# A nanobody against a Chryseobacterium RelE/ParE family toxin

The target is a RelE/ParE family toxin from a type II toxin-antitoxin system of Chryseobacterium.

Target sequence: MQERQAVVISEDVLDYLAELSYVLFKNGYFDYFENALNYVDDIYNDIFRYIYIAKRIKVHAKHRDFGDFYFVIKTNRRTAWHIYFIEKDKIYYITKILNNHLETARFLNM

Starting nanobody: DVQLVESGGGLVQPGGSLRLSCAASESILNIFAMAWYRQGPGEQRELVAVILVIGTTYYADSVKGRFTISRDNAKNMVYLLMSNLRPEDTAVYYCNRASRDPWGQGTQVTVSS

Backbone model:
Amino acid sequence: MQERQAVVISEDVLDYLAELSYVLFKNGYFDYFENALNYVDDIYNDIFRYIYIAKRIKVHAKHRDFGDFYFVIKTNRRTAWHIYFIEKDKIYYITKILNNHLETARFLNM
Amino acid sequence: DVQLVESGGGLVQPGGSLRLSCAASESILNIFAMAWYRQGPGEQRELVAVILVIGTTYYADSVKGRFTISRDNAKNMVYLLMSNLRPEDTAVYYCNRASRDPWGQGTQVTVSS
């Protein structure tokens, strides 16, 4: 049985997710604040689930400041979230989160 | 999924205070948002307060300035400190992660003179 590495989410990513939940509600993407929170909580929970099993993709050299690898979480047919991370000393550090370009006008600046 | 158990309800006079507790069966560090809800007789369940994993809080307008949500990640506890209670605060109070099934039994708060 393989022991799972700890996951640490950077404060910048946590701040982004908090602002995202508020902005999604205030801009009318959800009728109720708790639905925006559920959307963001799904992304948050999926980070901890998928980091062990999703295909990790090496980050392109021009975006090395994002992290070493990323994986993708799809929330619907048009929205995919790229979760950037580094692995150091048996810990995964989640360093950046971005959505695909087509959804930028609906969410925070990406 | 995580189980949440509410406690701390009771009968209190108007102007009184109560602290509700929510005990989680697992670490709440992996939960982005913890919330308190309430449901009065014949009413729909309504959101009362939210606390995010980073510590940011939100409150329904009806309870702002009177209620305080907090979380103790080390003890896997979420609290709702209710002050200056009013008869309209009478409800069954539930804690939950952003309105997800299943819900606990809740804890009854009754504000009556």

The site is helical. Its nonpolar surface includes Leu14, Leu17, Ala18, Phe33, Leu37, Val40 and Tyr44, alongside the acidic Glu11, Asp15, Glu34, Asp41 and Asp42. Numbering runs sequentially along each chain rather than following an antibody scheme, and every swap is in the binder.

All structures and effects on binding here are a model's predictions, presumably reasonable guesses but not measurements.

## The target's Leu37 and Leu14 patches

The first variant is A33V, in CDR1, where alanine rests against the target's Leu37. The predicted effect is positive. Valine keeps that contact and reaches Asp41, probably filling space that a methyl group leaves empty. A33V enters the working design.

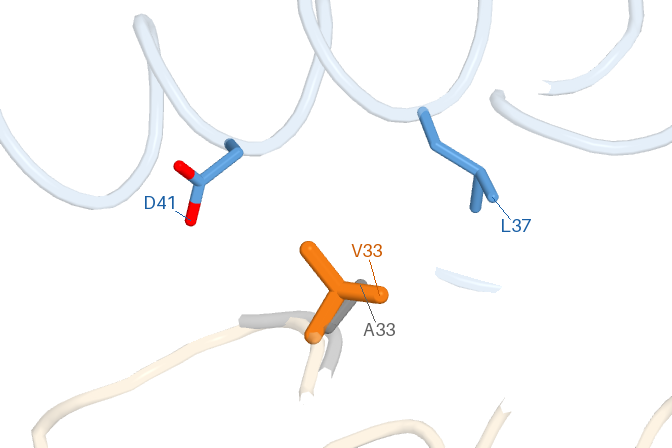
A33V beside the target's Leu37 and Asp41, with the old side chain gray, the new one orange and target residues blue. The close-ups each come from a single predicted structure, whose polar contacts are dashed; the text counts only contacts that most of the models share.

V33S replaces this valine, which lies against the target's Leu37 and Asp41. The calculation strongly disfavors it. Serine hydrogen-bonds to Asp41 but leaves Leu37, and the binder's Phe32 loses Leu17 and Ala18. The polar bonds apparently cannot repay the lost packing.

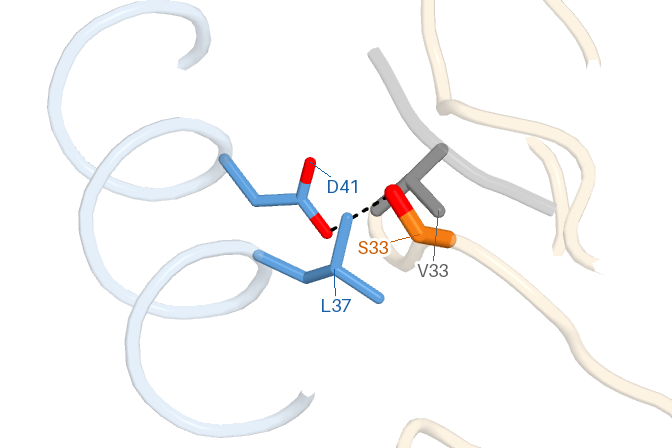
V33S with the target's Leu37 and Asp41.

V33G+Y58R changes the same valine and a CDR2 tyrosine that meets the target's Tyr22 and Phe33. The result is a large predicted loss. The model finds no reliable placement for the binder. Both swaps remove hydrophobic surface, and their shares cannot be separated.

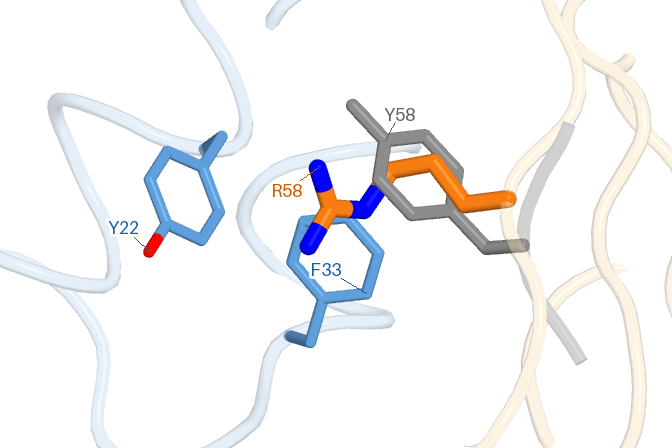
Y58R near the target's Tyr22 and Phe33.

I54Y alters a CDR2 isoleucine touching the target's Leu14 and Asp15. By the model, this variant is less likely to bind. Tyrosine retains only Leu14, and the binder's Phe32 slips off Ala18, suggesting that a ring crowds this spot.

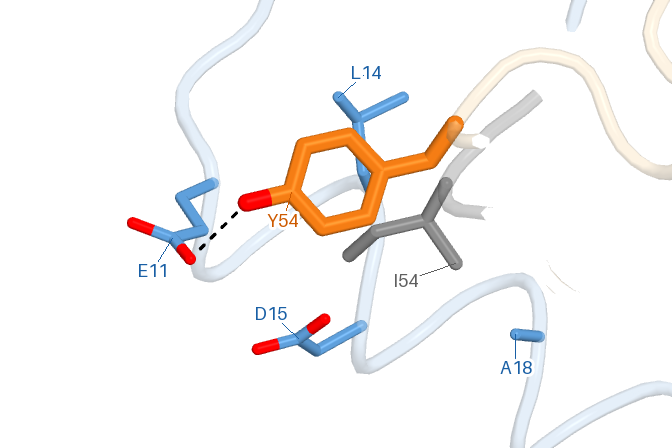
I54Y among the target's Glu11, Leu14, Asp15 and Ala18.

I54V shortens that isoleucine against Leu14 and Asp15. The prediction is essentially unchanged. Valine also holds only Leu14, so the Asp15 contact seems dispensable. The working design keeps isoleucine.

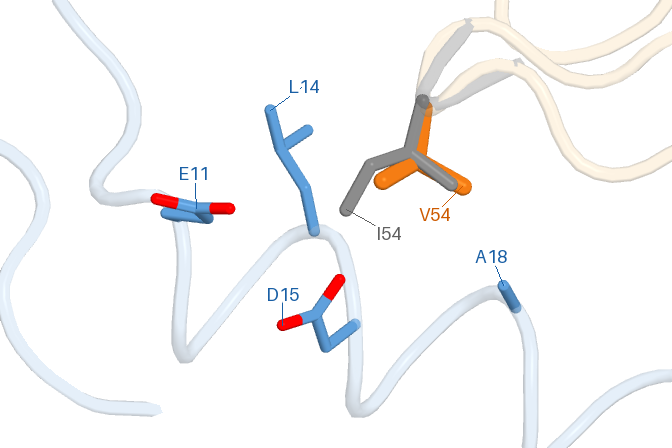
I54V with the target's Glu11, Leu14, Asp15 and Ala18.

## The acidic side and the Ala18 patch

In CDR3, S99R replaces a serine lying against the target's Glu34. The calculated effect is neutral. Arginine adds a salt bridge to Glu34, but the cost of desolvating and ordering a long side chain may cancel it. Serine stays.

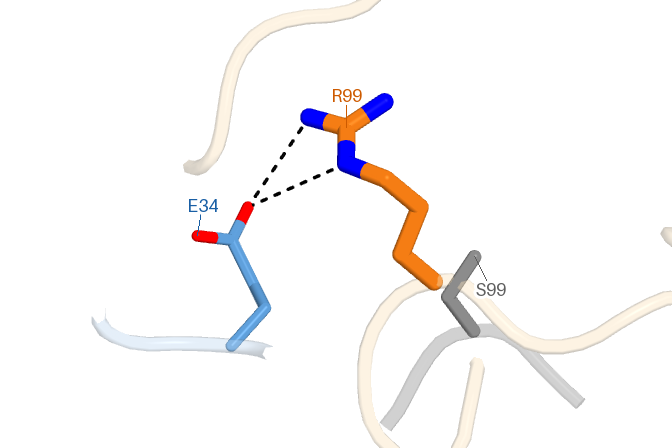
S99R next to the target's Glu34.

L52M changes the CDR2 leucine that covers the target's Ala18. The predicted effect is strongly negative. Methionine still touches Ala18, while the binder's Val33 loses Asp41 and its Ile54 loses Asp15. A flexible chain may brace the neighbors poorly, though these small changes hardly explain so large a drop.

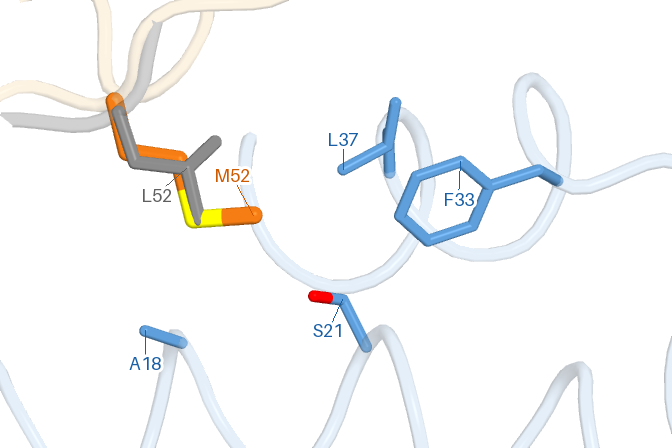
L52M facing the target's Ala18, Ser21, Phe33 and Leu37.

F32Y adds a hydroxyl to the CDR1 phenylalanine that nestles among the target's Leu17, Ala18, Val40, Asp41 and Tyr44. The model makes binding far less likely. No dependable bound arrangement emerges; a polar tip is plausibly costly in these largely nonpolar surroundings.

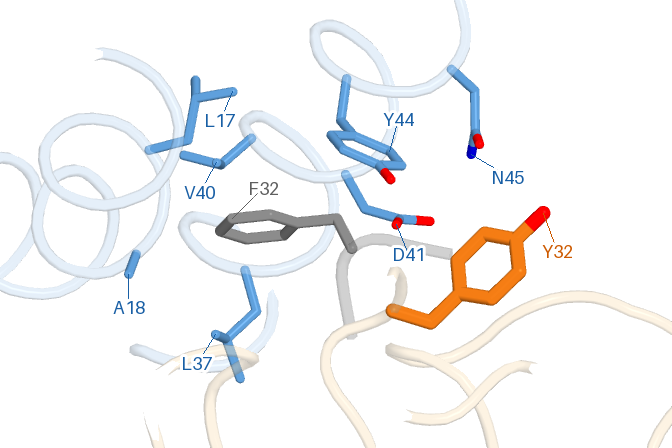
F32Y amid the target's Leu17, Ala18, Leu37, Val40, Asp41, Tyr44 and Asn45.

N30I+V33L combines CDR1 swaps: the asparagine touches the target's Phe48, and the valine its Leu37 and Asp41. The pair is disfavored by the calculation. Both new residues keep those partners, but the binder's Phe32 loses Ala18. Added bulk may shift the loop, and either swap could be responsible.

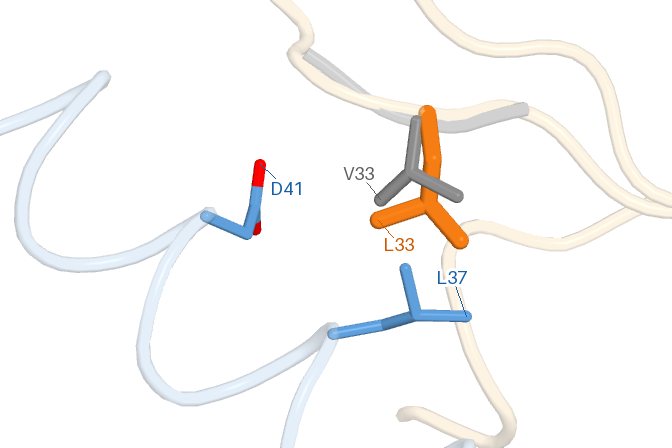
V33L against the target's Leu37 and Asp41.

L52S puts serine in place of the leucine over the target's Ala18. A large predicted loss follows. The model cannot settle on a complex, consistent with this position needing a substantial hydrophobic side chain.

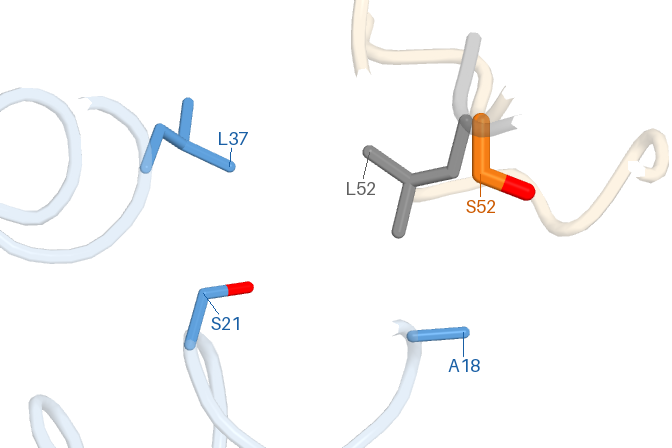
L52S near the target's Ala18, Ser21 and Leu37.

R100A removes the CDR3 arginine that forms salt bridges with the target's Asp41 and Asp42. This is heavily disfavored by the calculation. Alanine makes no lasting contact with the target. Unlike the added arginine at 99, this one appears to be an anchor, perhaps because it pairs with adjacent acids at once.

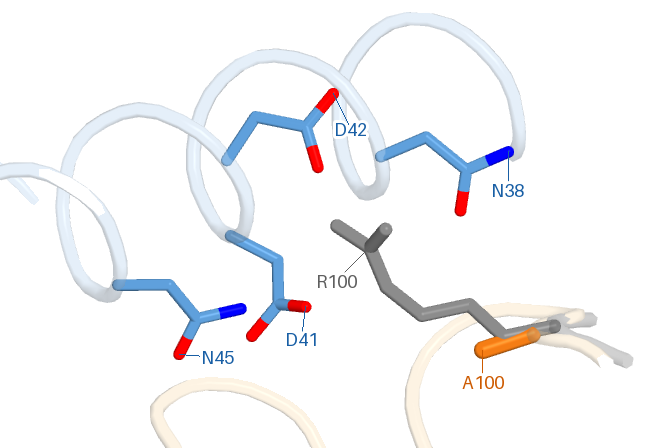
R100A with the target's Asn38, Asp41, Asp42 and Asn45.

## The surface between the target's Leu14 and Tyr44

F32W enlarges the ring that sits among the target's Leu17, Ala18, Val40, Asp41 and Tyr44. The predicted effect is negative. Tryptophan keeps those partners, adds Leu14 and hydrogen-bonds to Asp41 through its backbone. However, the binder's Arg97 loses a hydrogen bond to Asn45 and its Ile54 trades Asp15 for Ala18, so the larger ring may push its neighbors aside.

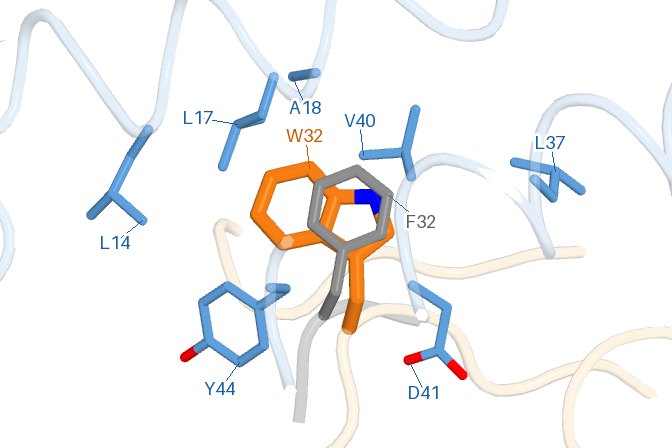
F32W among the target's Leu14, Leu17, Ala18, Leu37, Val40, Asp41 and Tyr44.

V53S changes a CDR2 valine resting on the target's Tyr44. The model rates it less likely to bind. Serine only grazes Leu14, while the binder's Phe32 loses Ala18 and its Val33 loses Leu37. A nonpolar residue here probably supports the packing nearby.

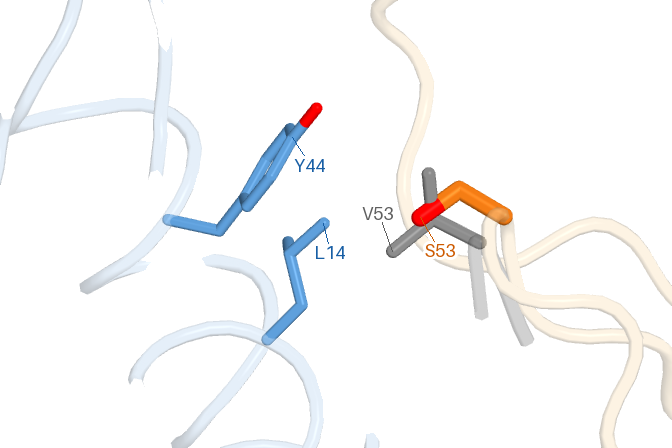
V53S with the target's Leu14 and Tyr44.

L52F exchanges the leucine on the target's Ala18 for phenylalanine. This brings a predicted gain. The ring spans Ala18 and Leu37, taking over the latter from the binder's Val33. The binder's Leu47 now meets Phe33 and its Val53 meets Leu14. A rigid, broad side chain seems to fill this space better than methionine, serine or leucine. The working design becomes A33V+L52F.

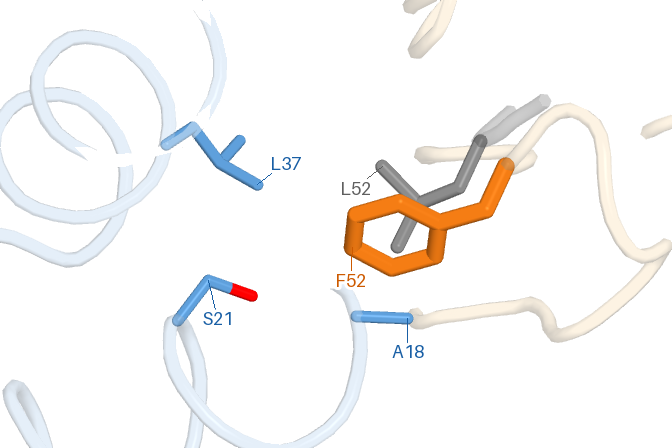
L52F facing the target's Ala18, Ser21 and Leu37.

F32H replaces the phenylalanine contacting the target's Leu17, Ala18, Val40, Asp41 and Tyr44. The calculation shows a large loss. Histidine retains just Leu17 and Tyr44, and its polar ring is probably ill suited to burial here.

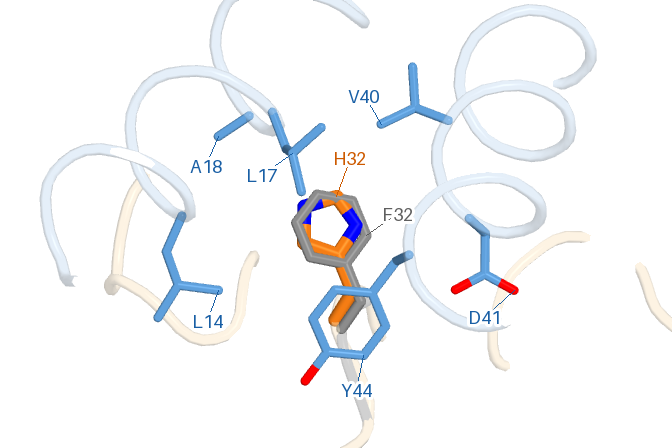
F32H with the target's Leu14, Leu17, Ala18, Val40, Asp41 and Tyr44.

F32Y returns, now with Phe52 in the binder and with Phe32 touching the same target residues as before. The predicted effect is negative, though milder than earlier. This time tyrosine finds a position, hydrogen-bonding to the backbone of Leu14 and Ala18, but it no longer packs against Ala18 or Asp41. Even with partners, the hydroxyl seems to cost more than it returns.

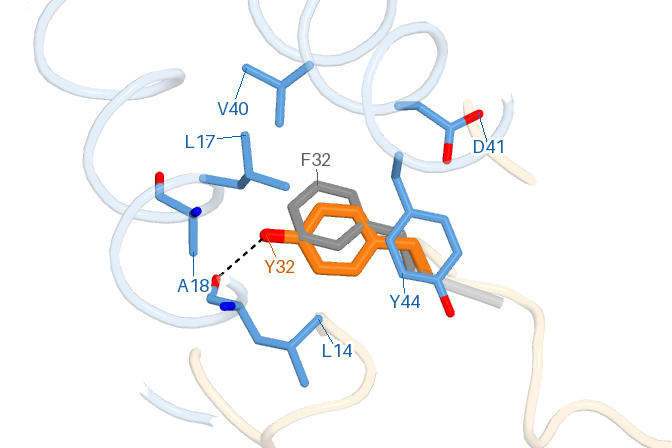
F32Y beside the target's Leu14, Leu17, Ala18, Val40, Asp41 and Tyr44.

## The rim and center of the site

Y58N+A98L swaps the tyrosine on the target's Tyr22 and Phe33, together with a CDR3 alanine that touches Asp41 and hydrogen-bonds to Asn38 through its backbone. The calculation finds no appreciable difference. Asparagine keeps only Phe33, while leucine lies against Leu37, Asn38 and Asp41 without the backbone bond. The swaps may offset each other or may each matter little; neither is kept.

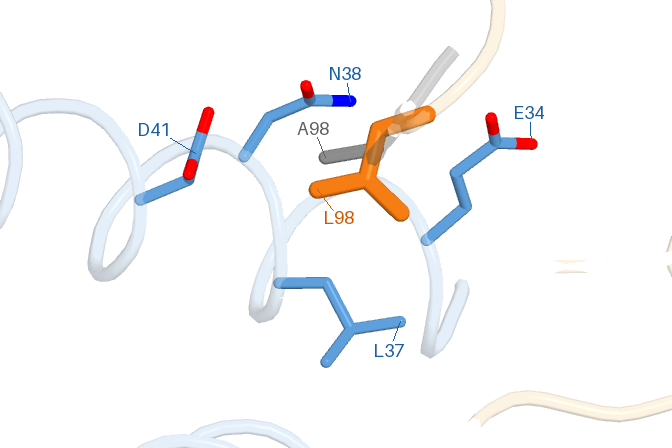
A98L near the target's Glu34, Leu37, Asn38 and Asp41.

I54F changes the isoleucine that now touches the target's Glu11 and Leu14. The variant is disfavored by the calculation. The ring contacts Leu14, Asp15 and Ala18, but leaves Glu11, and the binder's Phe32 loses Asp41. As with tyrosine, aromatic bulk here appears to disturb CDR1.

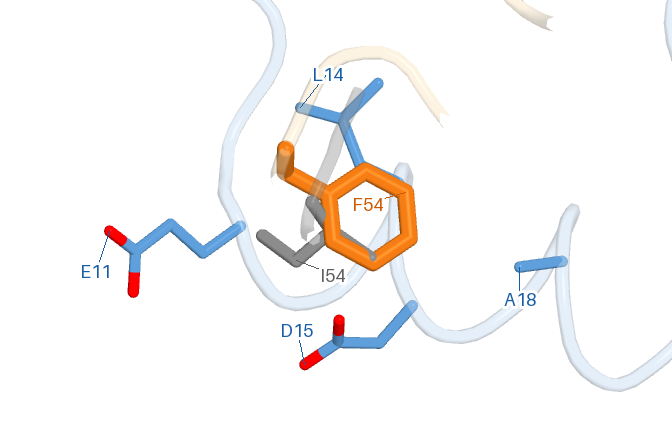
I54F among the target's Glu11, Leu14, Asp15 and Ala18.

F32L+M34V changes the phenylalanine among the target's Leu17, Ala18, Val40, Asp41 and Tyr44, along with a CDR1 methionine that has no persistent target contact. By the model, this variant is more likely to bind. Leucine keeps Leu17, Val40 and Tyr44, and Val34 stays off the target. The binder's Tyr37 gains Glu34, Ala98 gains Leu37, and the backbone bond to Asn38 passes from Ala98 to Ser99. A compact nonpolar residue may let the loops settle, or Val34 may act from within the fold; the credit cannot be divided. Both join the working design.

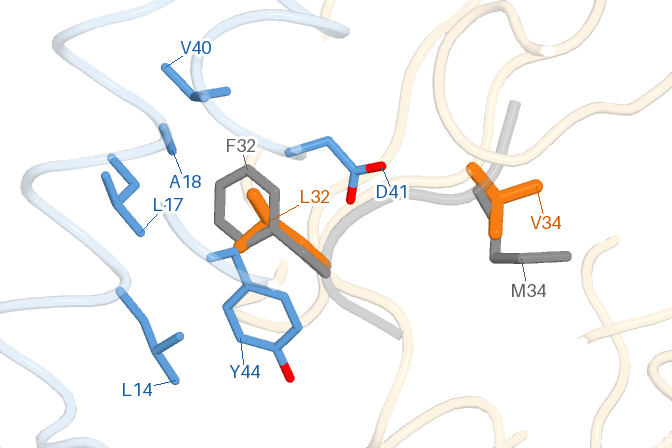
F32L+M34V with the target's Leu14, Leu17, Ala18, Val40, Asp41 and Tyr44.

## The interface as a whole

The best design is F32L+A33V+M34V+L52F. Its predicted gain over the start is large, and the model is confident of its interface.

Final nanobody: DVQLVESGGGLVQPGGSLRLSCAASESILNILVVAWYRQGPGEQRELVAVIFVIGTTYYADSVKGRFTISRDNAKNMVYLLMSNLRPEDTAVYYCNRASRDPWGQGTQVTVSS

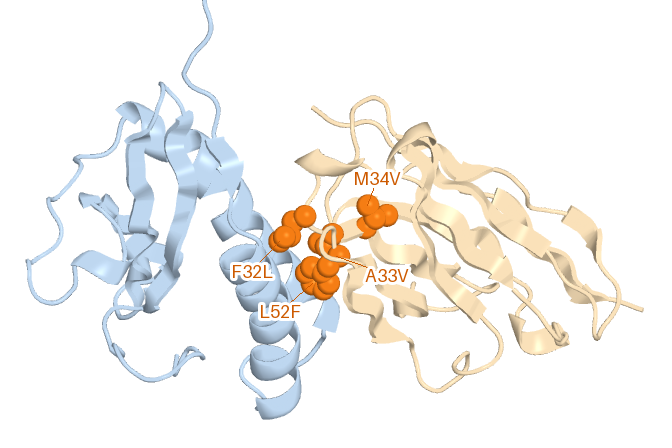
The whole final complex, with the target pale blue, the binder pale orange and side chains that differ from the start as orange spheres.

The predictions favor closely fitted hydrophobic packing next to a charged anchor. Binder position 32 needs a nonpolar side chain against the target's Leu17, Val40 and Tyr44: phenylalanine serves, and leucine with Val34 does better. Position 52 prefers phenylalanine across Ala18 and Leu37. Valine at 53 and isoleucine or valine at 54 suit the Leu14 patch. Valine is also favored at 33, although it ends with no steady target contact.

On the acidic side, the calculation favors keeping Arg100 against the target's Asp41 and Asp42. The binder's Arg97 also pairs with Asp41, and its Tyr58 covers Tyr22 and Phe33, though neither is tested alone.

The predictions argue against polar groups or tryptophan at 32, serine at 33, 52 or 53, methionine at 52, and aromatic rings at 54. Added hydrogen bonds or salt bridges do not by themselves bring a predicted gain, and extra bulk is favored only where there seems to be room for it.